Interviewer: What are the two sequences?

Designer: The target is a carrier domain-containing protein from Streptomyces: MSMPVETTAEAVHELIRAELVDLGIPRETIAPDTKFDTMEIDSLDVADLMTTIKRQYGVDIRRAELADVTIGELVDRIVSSTSC

The starting binder is a nanobody, numbered sequentially along its chain: QVQLVESGGGLVQAGDSLRLSCAASGRTFSNHPMAWFRQAPGKEREFVAAILPYSGSTYYADSVRGRFTISKDNAKNTVNLRMNSLKSEDTAIYYCAARKLVDFSGYYSASEVAYWGQGTQVTVSS

In silico complex, binder last:
Amino acid sequence: MSMPVETTAEAVHELIRAELVDLGIPRETIAPDTKFDTMEIDSLDVADLMTTIKRQYGVDIRRAELADVTIGELVDRIVSSTSC
Amino acid sequence: QVQLVESGGGLVQAGDSLRLSCAASGRTFSNHPMAWFRQAPGKEREFVAAILPYSGSTYYADSVRGRFTISKDNAKNTVNLRMNSLKSEDTAIYYCAARKLVDFSGYYSASEVAYWGQGTQVTVSS
């Protein structure tokens, strides 16, 4: 894994939002306080998202950890994991 | 390195309000969970409140919920704790704290803290 380039919360949020829109989630429902369990995506789609996160940021997050987690909190986890 | 400096402690009467501030150094300050802990005489340090950097999610110990408010000023790199309706049992040394990684609960024990401040005394007289 190469060292990640500077990771900002805004960049991480944008990547997650784009992936969710590509999976069919309406853009207007995607906000930092939106919980993952309220979105209509299946386990394969979540796995694909987590794979993208791991590839892009080197952060390994299991689907089970996302129960009751908001998008903003996921962003916080990713940013804290990539900060030296 | 993160360096944490608390201020705002003092002697107040029960029912009063007090505001603590924690100044942090280092540009990674805004990327990590920040918290307040406290230690009363003869007790272990206990979690008081935490705030996450992007979501702004806040977490409170049951003993302070509804009375204390944690906030963060990213422009000044400060974390603040507003304490209302103070009680004698709030008497303690208050510590600013940070950990490296976000736990999705946002709540964490003293053993998970990566950086501590020096502490500021709060004394609440009846």

Every structure and outcome here is a model's prediction, plausible but untested by experiment.

Interviewer: Where does the nanobody sit?

Designer: Mostly on target helices, especially the stretch from G72 to S83. CDR1 meets target V79 and S83. CDR2 lies against target E73 and D76 and reaches H13, while CDR3 spans target E65 to S81.

Interviewer: Start with S30Y, in CDR1, where the serine has no steady target contact.

Designer: It comes out ahead in the prediction and is kept. The tyrosine makes no steady contact either, so contacts don't explain the gain.

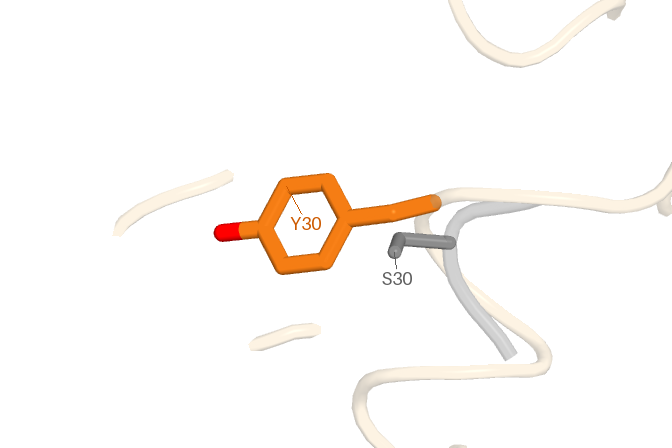
Binder change S30Y, with the old side chain gray and the new one orange; target residues, blue in close-ups, are too distant to draw. Only one of the repeated predictions is pictured each time, with dashes for its possible hydrogen bonds; the text counts only contacts that most of the models share.

Interviewer: What about S57T? That CDR2 serine touches and hydrogen-bonds to target E73.

Designer: The prediction is about level, so the change is set aside. Threonine retains the hydroxyl and the same contacts.

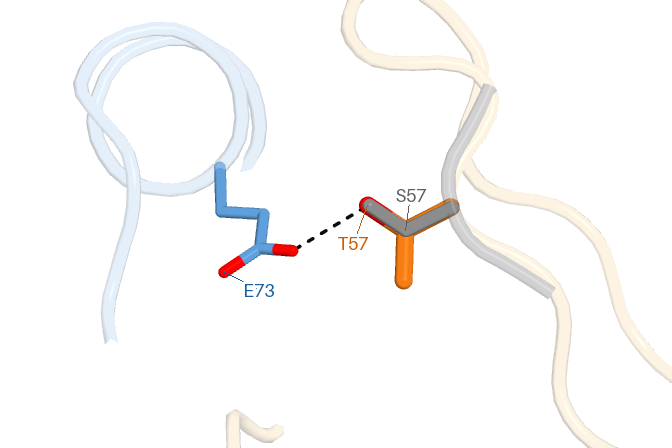
Binder S57T beside target E73.

Interviewer: And N31G+Y54R+V102I?

Designer: Binder N31 touches target V79 and hydrogen-bonds to S83. Y54, in CDR2, nestles among target A9, H13, P32, G72 and V75, bonding to H13 and, through backbone, D76. V102, in CDR3, lies against target D76, R77 and S80. The mutant comes out far behind, with no reliable placement. Arginine may suit that largely nonpolar patch poorly, but the changes can't be separated.

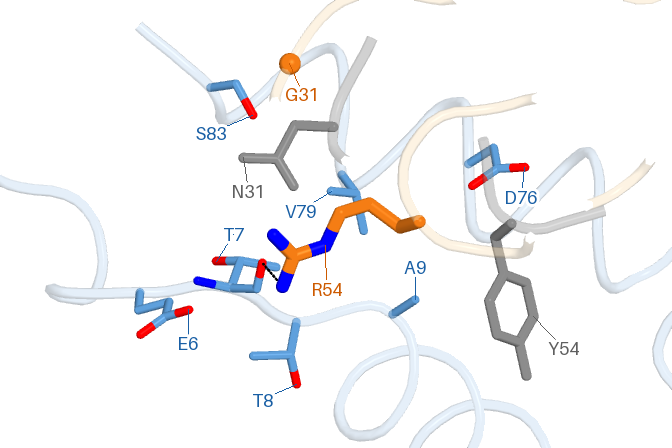
Binder Y54R and N31G, with target residues including A9, D76, V79 and S83.

Interviewer: N31S+S57N+F104P alters the contacts with target S83 and E73 again. What does binder F104 touch?

Designer: From CDR3, it covers target E65, L66, V69, E73, L74 and R77. This mutant falls far behind in the prediction, and its position is uncertain. Proline removes a broad ring and constrains the loop, one possible cause.

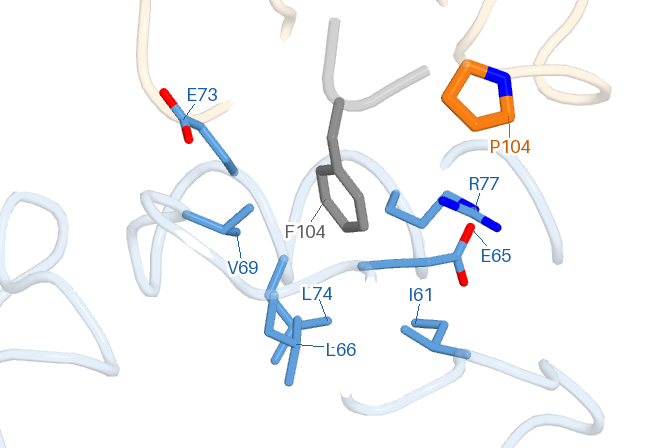
Binder F104P, overlaid on the earlier pose, near target L66, V69, L74 and R77.

Interviewer: N31S+Y54K+F104H replaces that asparagine and both of those aromatic residues. How does it fare?

Designer: It comes out far behind, without a convincing pose. Lysine and histidine bring polarity to greasy surfaces, which may contribute.

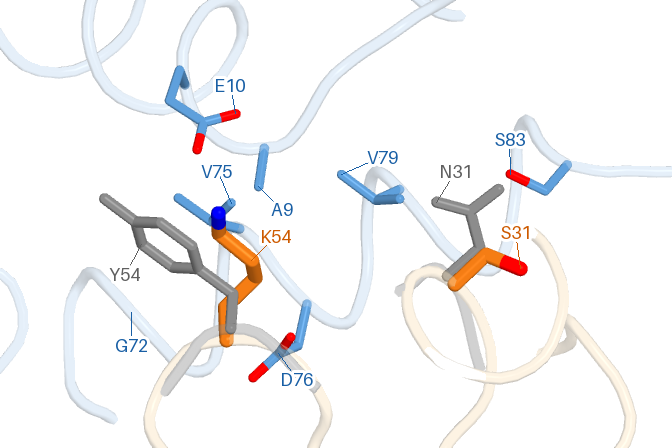
Binder Y54K and N31S, overlaid on the earlier pose, near target A9, V75, V79 and S83.

Interviewer: What about Y54I alone, at the tyrosine that bonds to target H13?

Designer: The prediction puts it far behind, and no dependable pose emerges. Here one change is enough. Hydrophobicity alone seems insufficient, since isoleucine lacks tyrosine's flat ring, reach and hydroxyl.

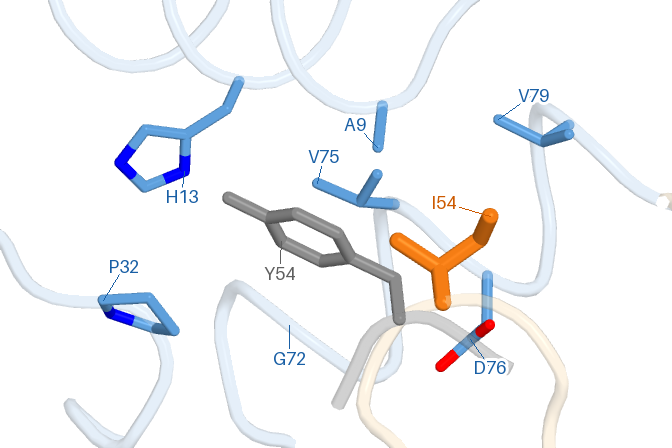
Binder Y54I among target A9, H13, P32 and V75.

Interviewer: L101T+V102D+F104Y is all in CDR3. What is there beforehand?

Designer: Binder L101 touches target S81, V102 sits against target D76, R77 and S80, and F104 covers the patch around target L74. The mutant lands far behind, and the model can't place it securely. Aspartate might repel target D76, though no change is isolated.

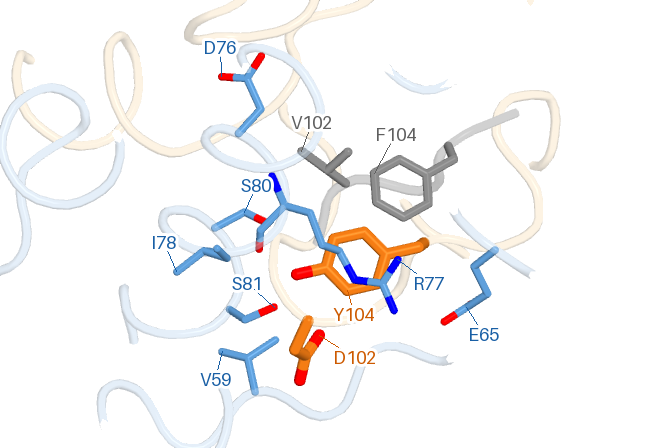
Binder F104Y and V102D, overlaid on the earlier pose, near target E65, D76, R77 and S80.

Interviewer: And N31V+S57T+L101T, at the residues meeting target V79 and S83, E73, and S81, respectively?

Designer: This comes out ahead in the prediction, and all three changes carry forward. Binder V31 touches target V79 but gives up S83, T57 keeps the bond to target E73, and T101 still touches target S81. Valine against valine is a plausible match. S57T was neutral alone, which points toward the other changes without separating them.

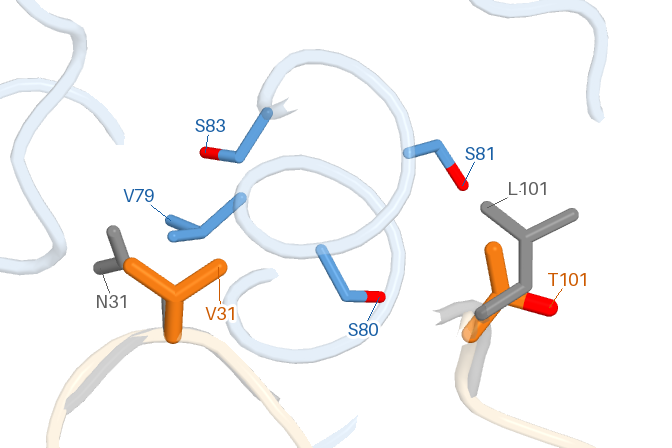
Binder N31V and L101T with target V79, S80, S81 and S83.

Interviewer: In T28V+R99M+E112D, none of the original residues steadily touches the target. What happens?

Designer: The mutant moves ahead and becomes the best design so far. The new residues make no steady contact either, but binder T101 gains hydrogen bonds to target S80 and S81. Perhaps CDR3, which holds positions 99 and 112, settles differently.

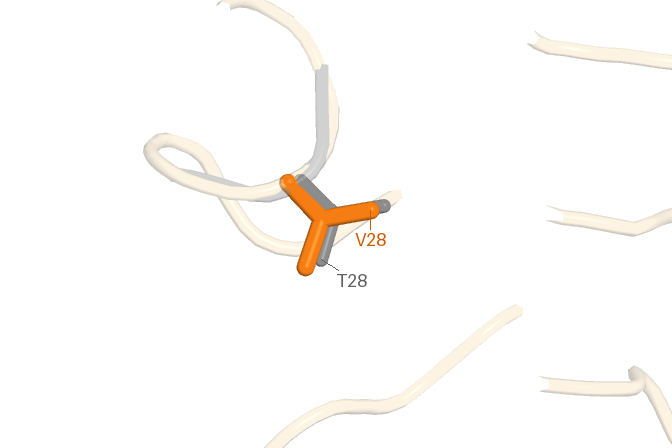
Binder T28V, with no target residue near enough to draw.

Interviewer: How about P53L? The CDR2 proline rests on target D76.

Designer: It comes out behind. Leucine trades that packing for a backbone hydrogen bond to D76. Proline's rigid ring may also help shape the loop.

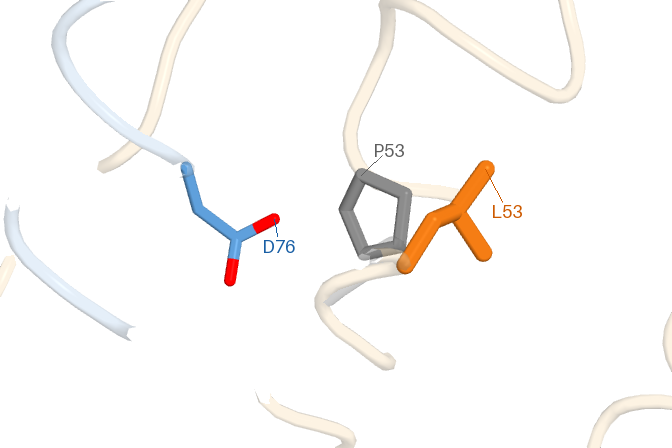
Binder P53L beside target D76.

Interviewer: P53G+T101S+F104I shrinks that proline, the threonine bonded to target S80 and S81, and the ring over target L74. The result?

Designer: Far behind in the prediction. Binder G53 has a backbone bond to target D76, S101 only grazes target S80, and I104 retains just target V69. Binder V31 also loses target V79. The smaller side chains probably leave too much surface uncovered.

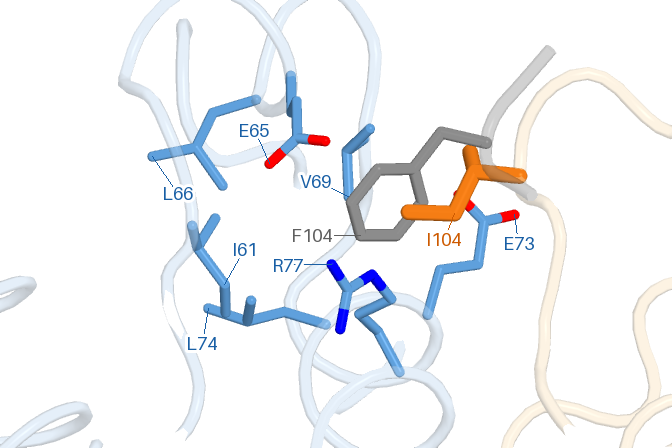
Binder F104I with target residues including L66, V69, L74 and R77.

Interviewer: What does L52G+S55F+V102L replace?

Designer: In CDR2, L52 leans on target E73 and D76, while S55 touches target G72 and E73 and hydrogen-bonds to D76. V102 now lies on target D76 and R77, with backbone bonds to R77 and S80. The mutant comes out far behind. L102 keeps those contacts, but G52 scarcely reaches the target. F55 takes up target H13, P32, G72 and V75, and binder Y54 loses H13, suggesting the rings compete. New contacts elsewhere, including binder Y54 with target E6, evidently don't compensate.

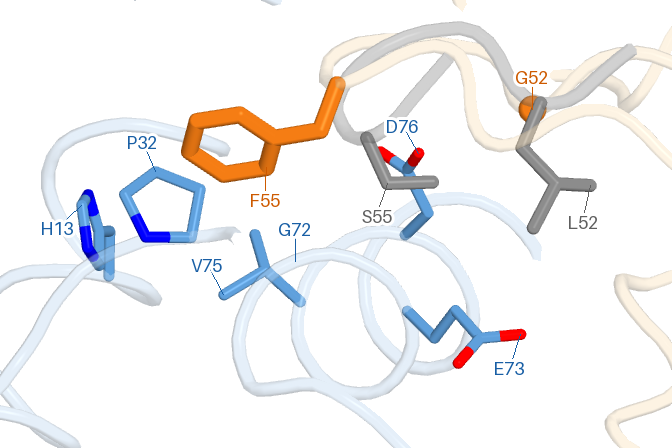
Binder S55F and L52G near target H13, P32, E73 and D76.

Interviewer: And L52D+T101Y+F104N, at the residues on target E73 and D76, on S80 and S81, and around L74?

Designer: It trails far behind in the prediction, with no trustworthy pose. Aspartate beside acidic residues and the lost phenyl ring are both plausible causes.

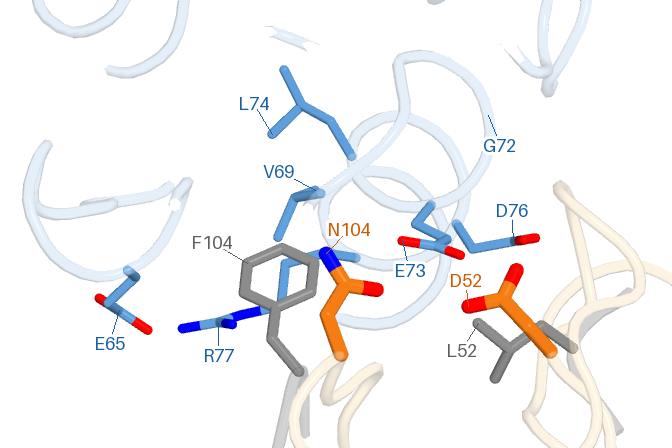
Binder F104N and L52D, overlaid on the earlier pose, near target V69, E73, L74 and D76.

Interviewer: What about Y54H, a different ring in the site between target A9, H13, P32, G72 and V75?

Designer: That comes out behind. Histidine keeps only target A9 and the backbone bond to D76. It seems too short to fill the site or reach H13.

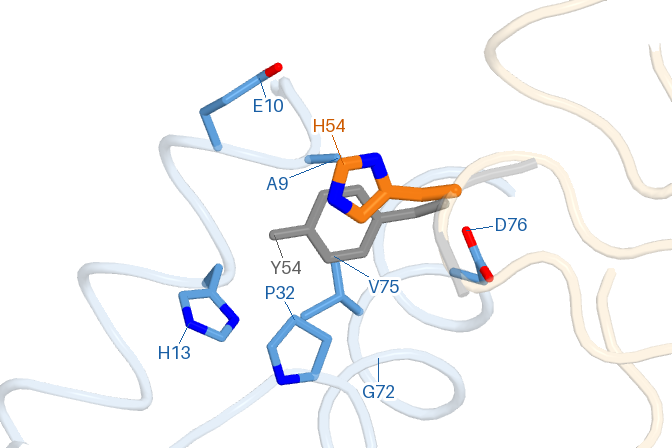
Binder Y54H among target A9, H13, P32 and D76.

Interviewer: And P33F+L52V+F104Q?

Designer: Binder P33, in CDR1, just brushes target S80, L52 lies on target E73 and D76, and F104 covers the target L74 patch. The prediction leaves this mutant far behind and its placement unresolved. Glutamine may cover that patch poorly, though the other changes could matter too.

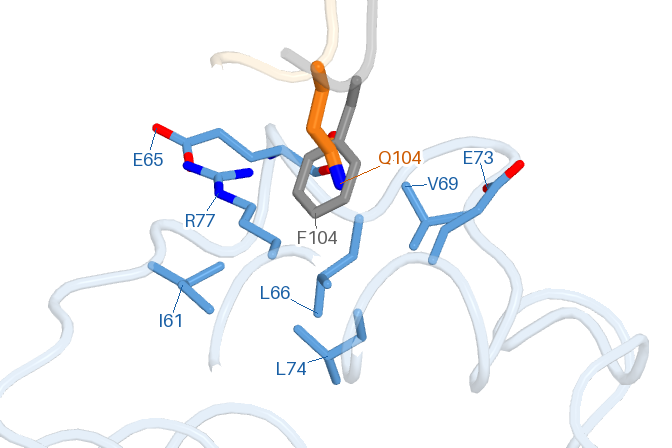
Binder F104Q near target L66, V69, L74 and R77.

Interviewer: In S55P+Y59F+T101L, the serine bonds to target D76, the CDR2 tyrosine now skims target E73, and the threonine bonds to target S80 and S81. How does it do?

Designer: It comes out far behind, lacking a credible pose. Each change removes a hydroxyl, and proline also removes a backbone NH, so lost hydrogen bonding may be responsible.

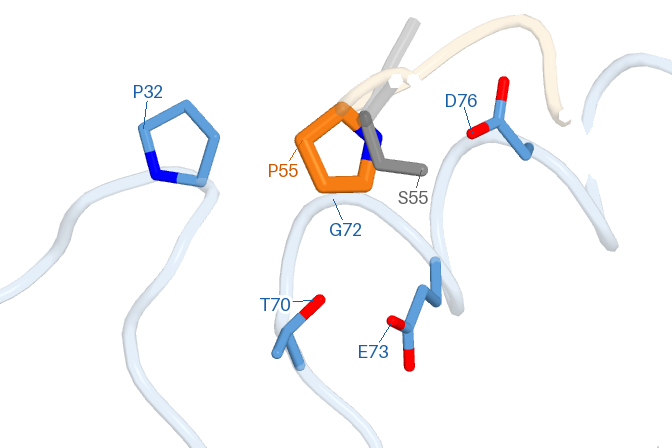
Binder S55P, overlaid on the earlier pose, near target G72, E73 and D76.

Interviewer: What about V31T+T101E+Y107R?

Designer: Binder V31 touches target V79, T101 bonds to target S80 and S81, and Y107, in CDR3, has no steady contact. The mutant roughly ties with the best design so far and isn't kept. T31 touches target V79 and S83, with a backbone bond to S80. E101 forms a salt bridge with target R77 and bonds to S81, binder H32 reaches target S83, and R107 stays clear. The cost of shedding water may offset the new polar contacts.

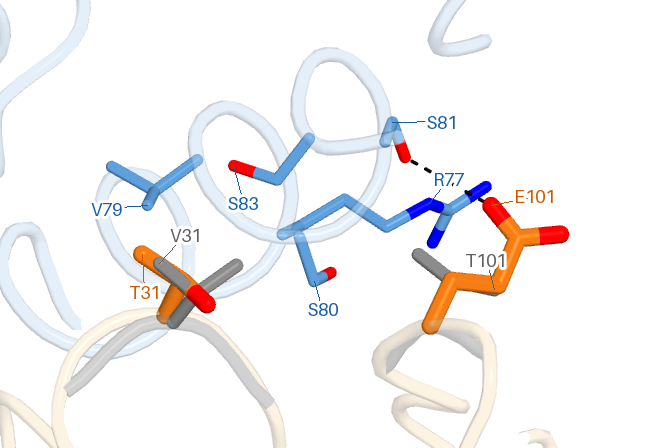
Binder V31T and T101E with target R77, V79, S80, S81 and S83.

Interviewer: And S55G, at the serine that touches target G72 and E73 and bonds to D76?

Designer: In the prediction, it comes out behind. Only the backbone bond to D76 remains, so the hydroxyl and close packing probably matter.

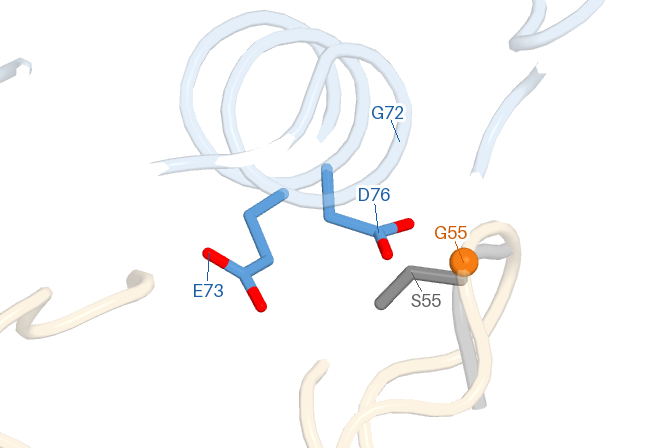
Binder S55G beside target G72, E73 and D76.

Interviewer: Which design is best overall?

Designer: The one with T28V+S30Y+N31V+S57T+R99M+L101T+E112D, which comes out far ahead of the start and has a confidently predicted interface: QVQLVESGGGLVQAGDSLRLSCAASGRVFYVHPMAWFRQAPGKEREFVAAILPYSGTTYYADSVRGRFTISKDNAKNTVNLRMNSLKSEDTAIYYCAAMKTVDFSGYYSASDVAYWGQGTQVTVSS

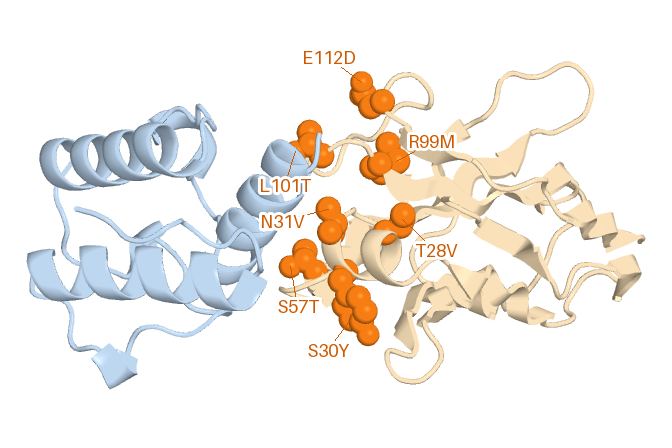
The final complex, with target pale blue, binder pale orange and changed side chains as orange spheres.

Interviewer: So what does this target want from a binder?

Designer: The predictions favor tyrosine at binder 54, filling the site by target H13 and V75; isoleucine and histidine both do worse. They favor phenylalanine at 104 over target L66, V69 and L74, though it is only ever replaced alongside other changes.

Around target E73 and D76, they favor binder L52 and P53 for packing, serine at 55, and serine or threonine at 57 for hydrogen bonding. Further along the helix, valine at binder 31 suits target V79, valine at 102 fits against target D76 and R77, and threonine at 101 bonds to target S80 and S81.

They disfavor losing either aromatic anchor or the hydroxyl at 55 and, more tentatively, crowding Y54 or placing acids beside target D76. Binder positions without target contacts also deserve attention, because changes there can improve the prediction.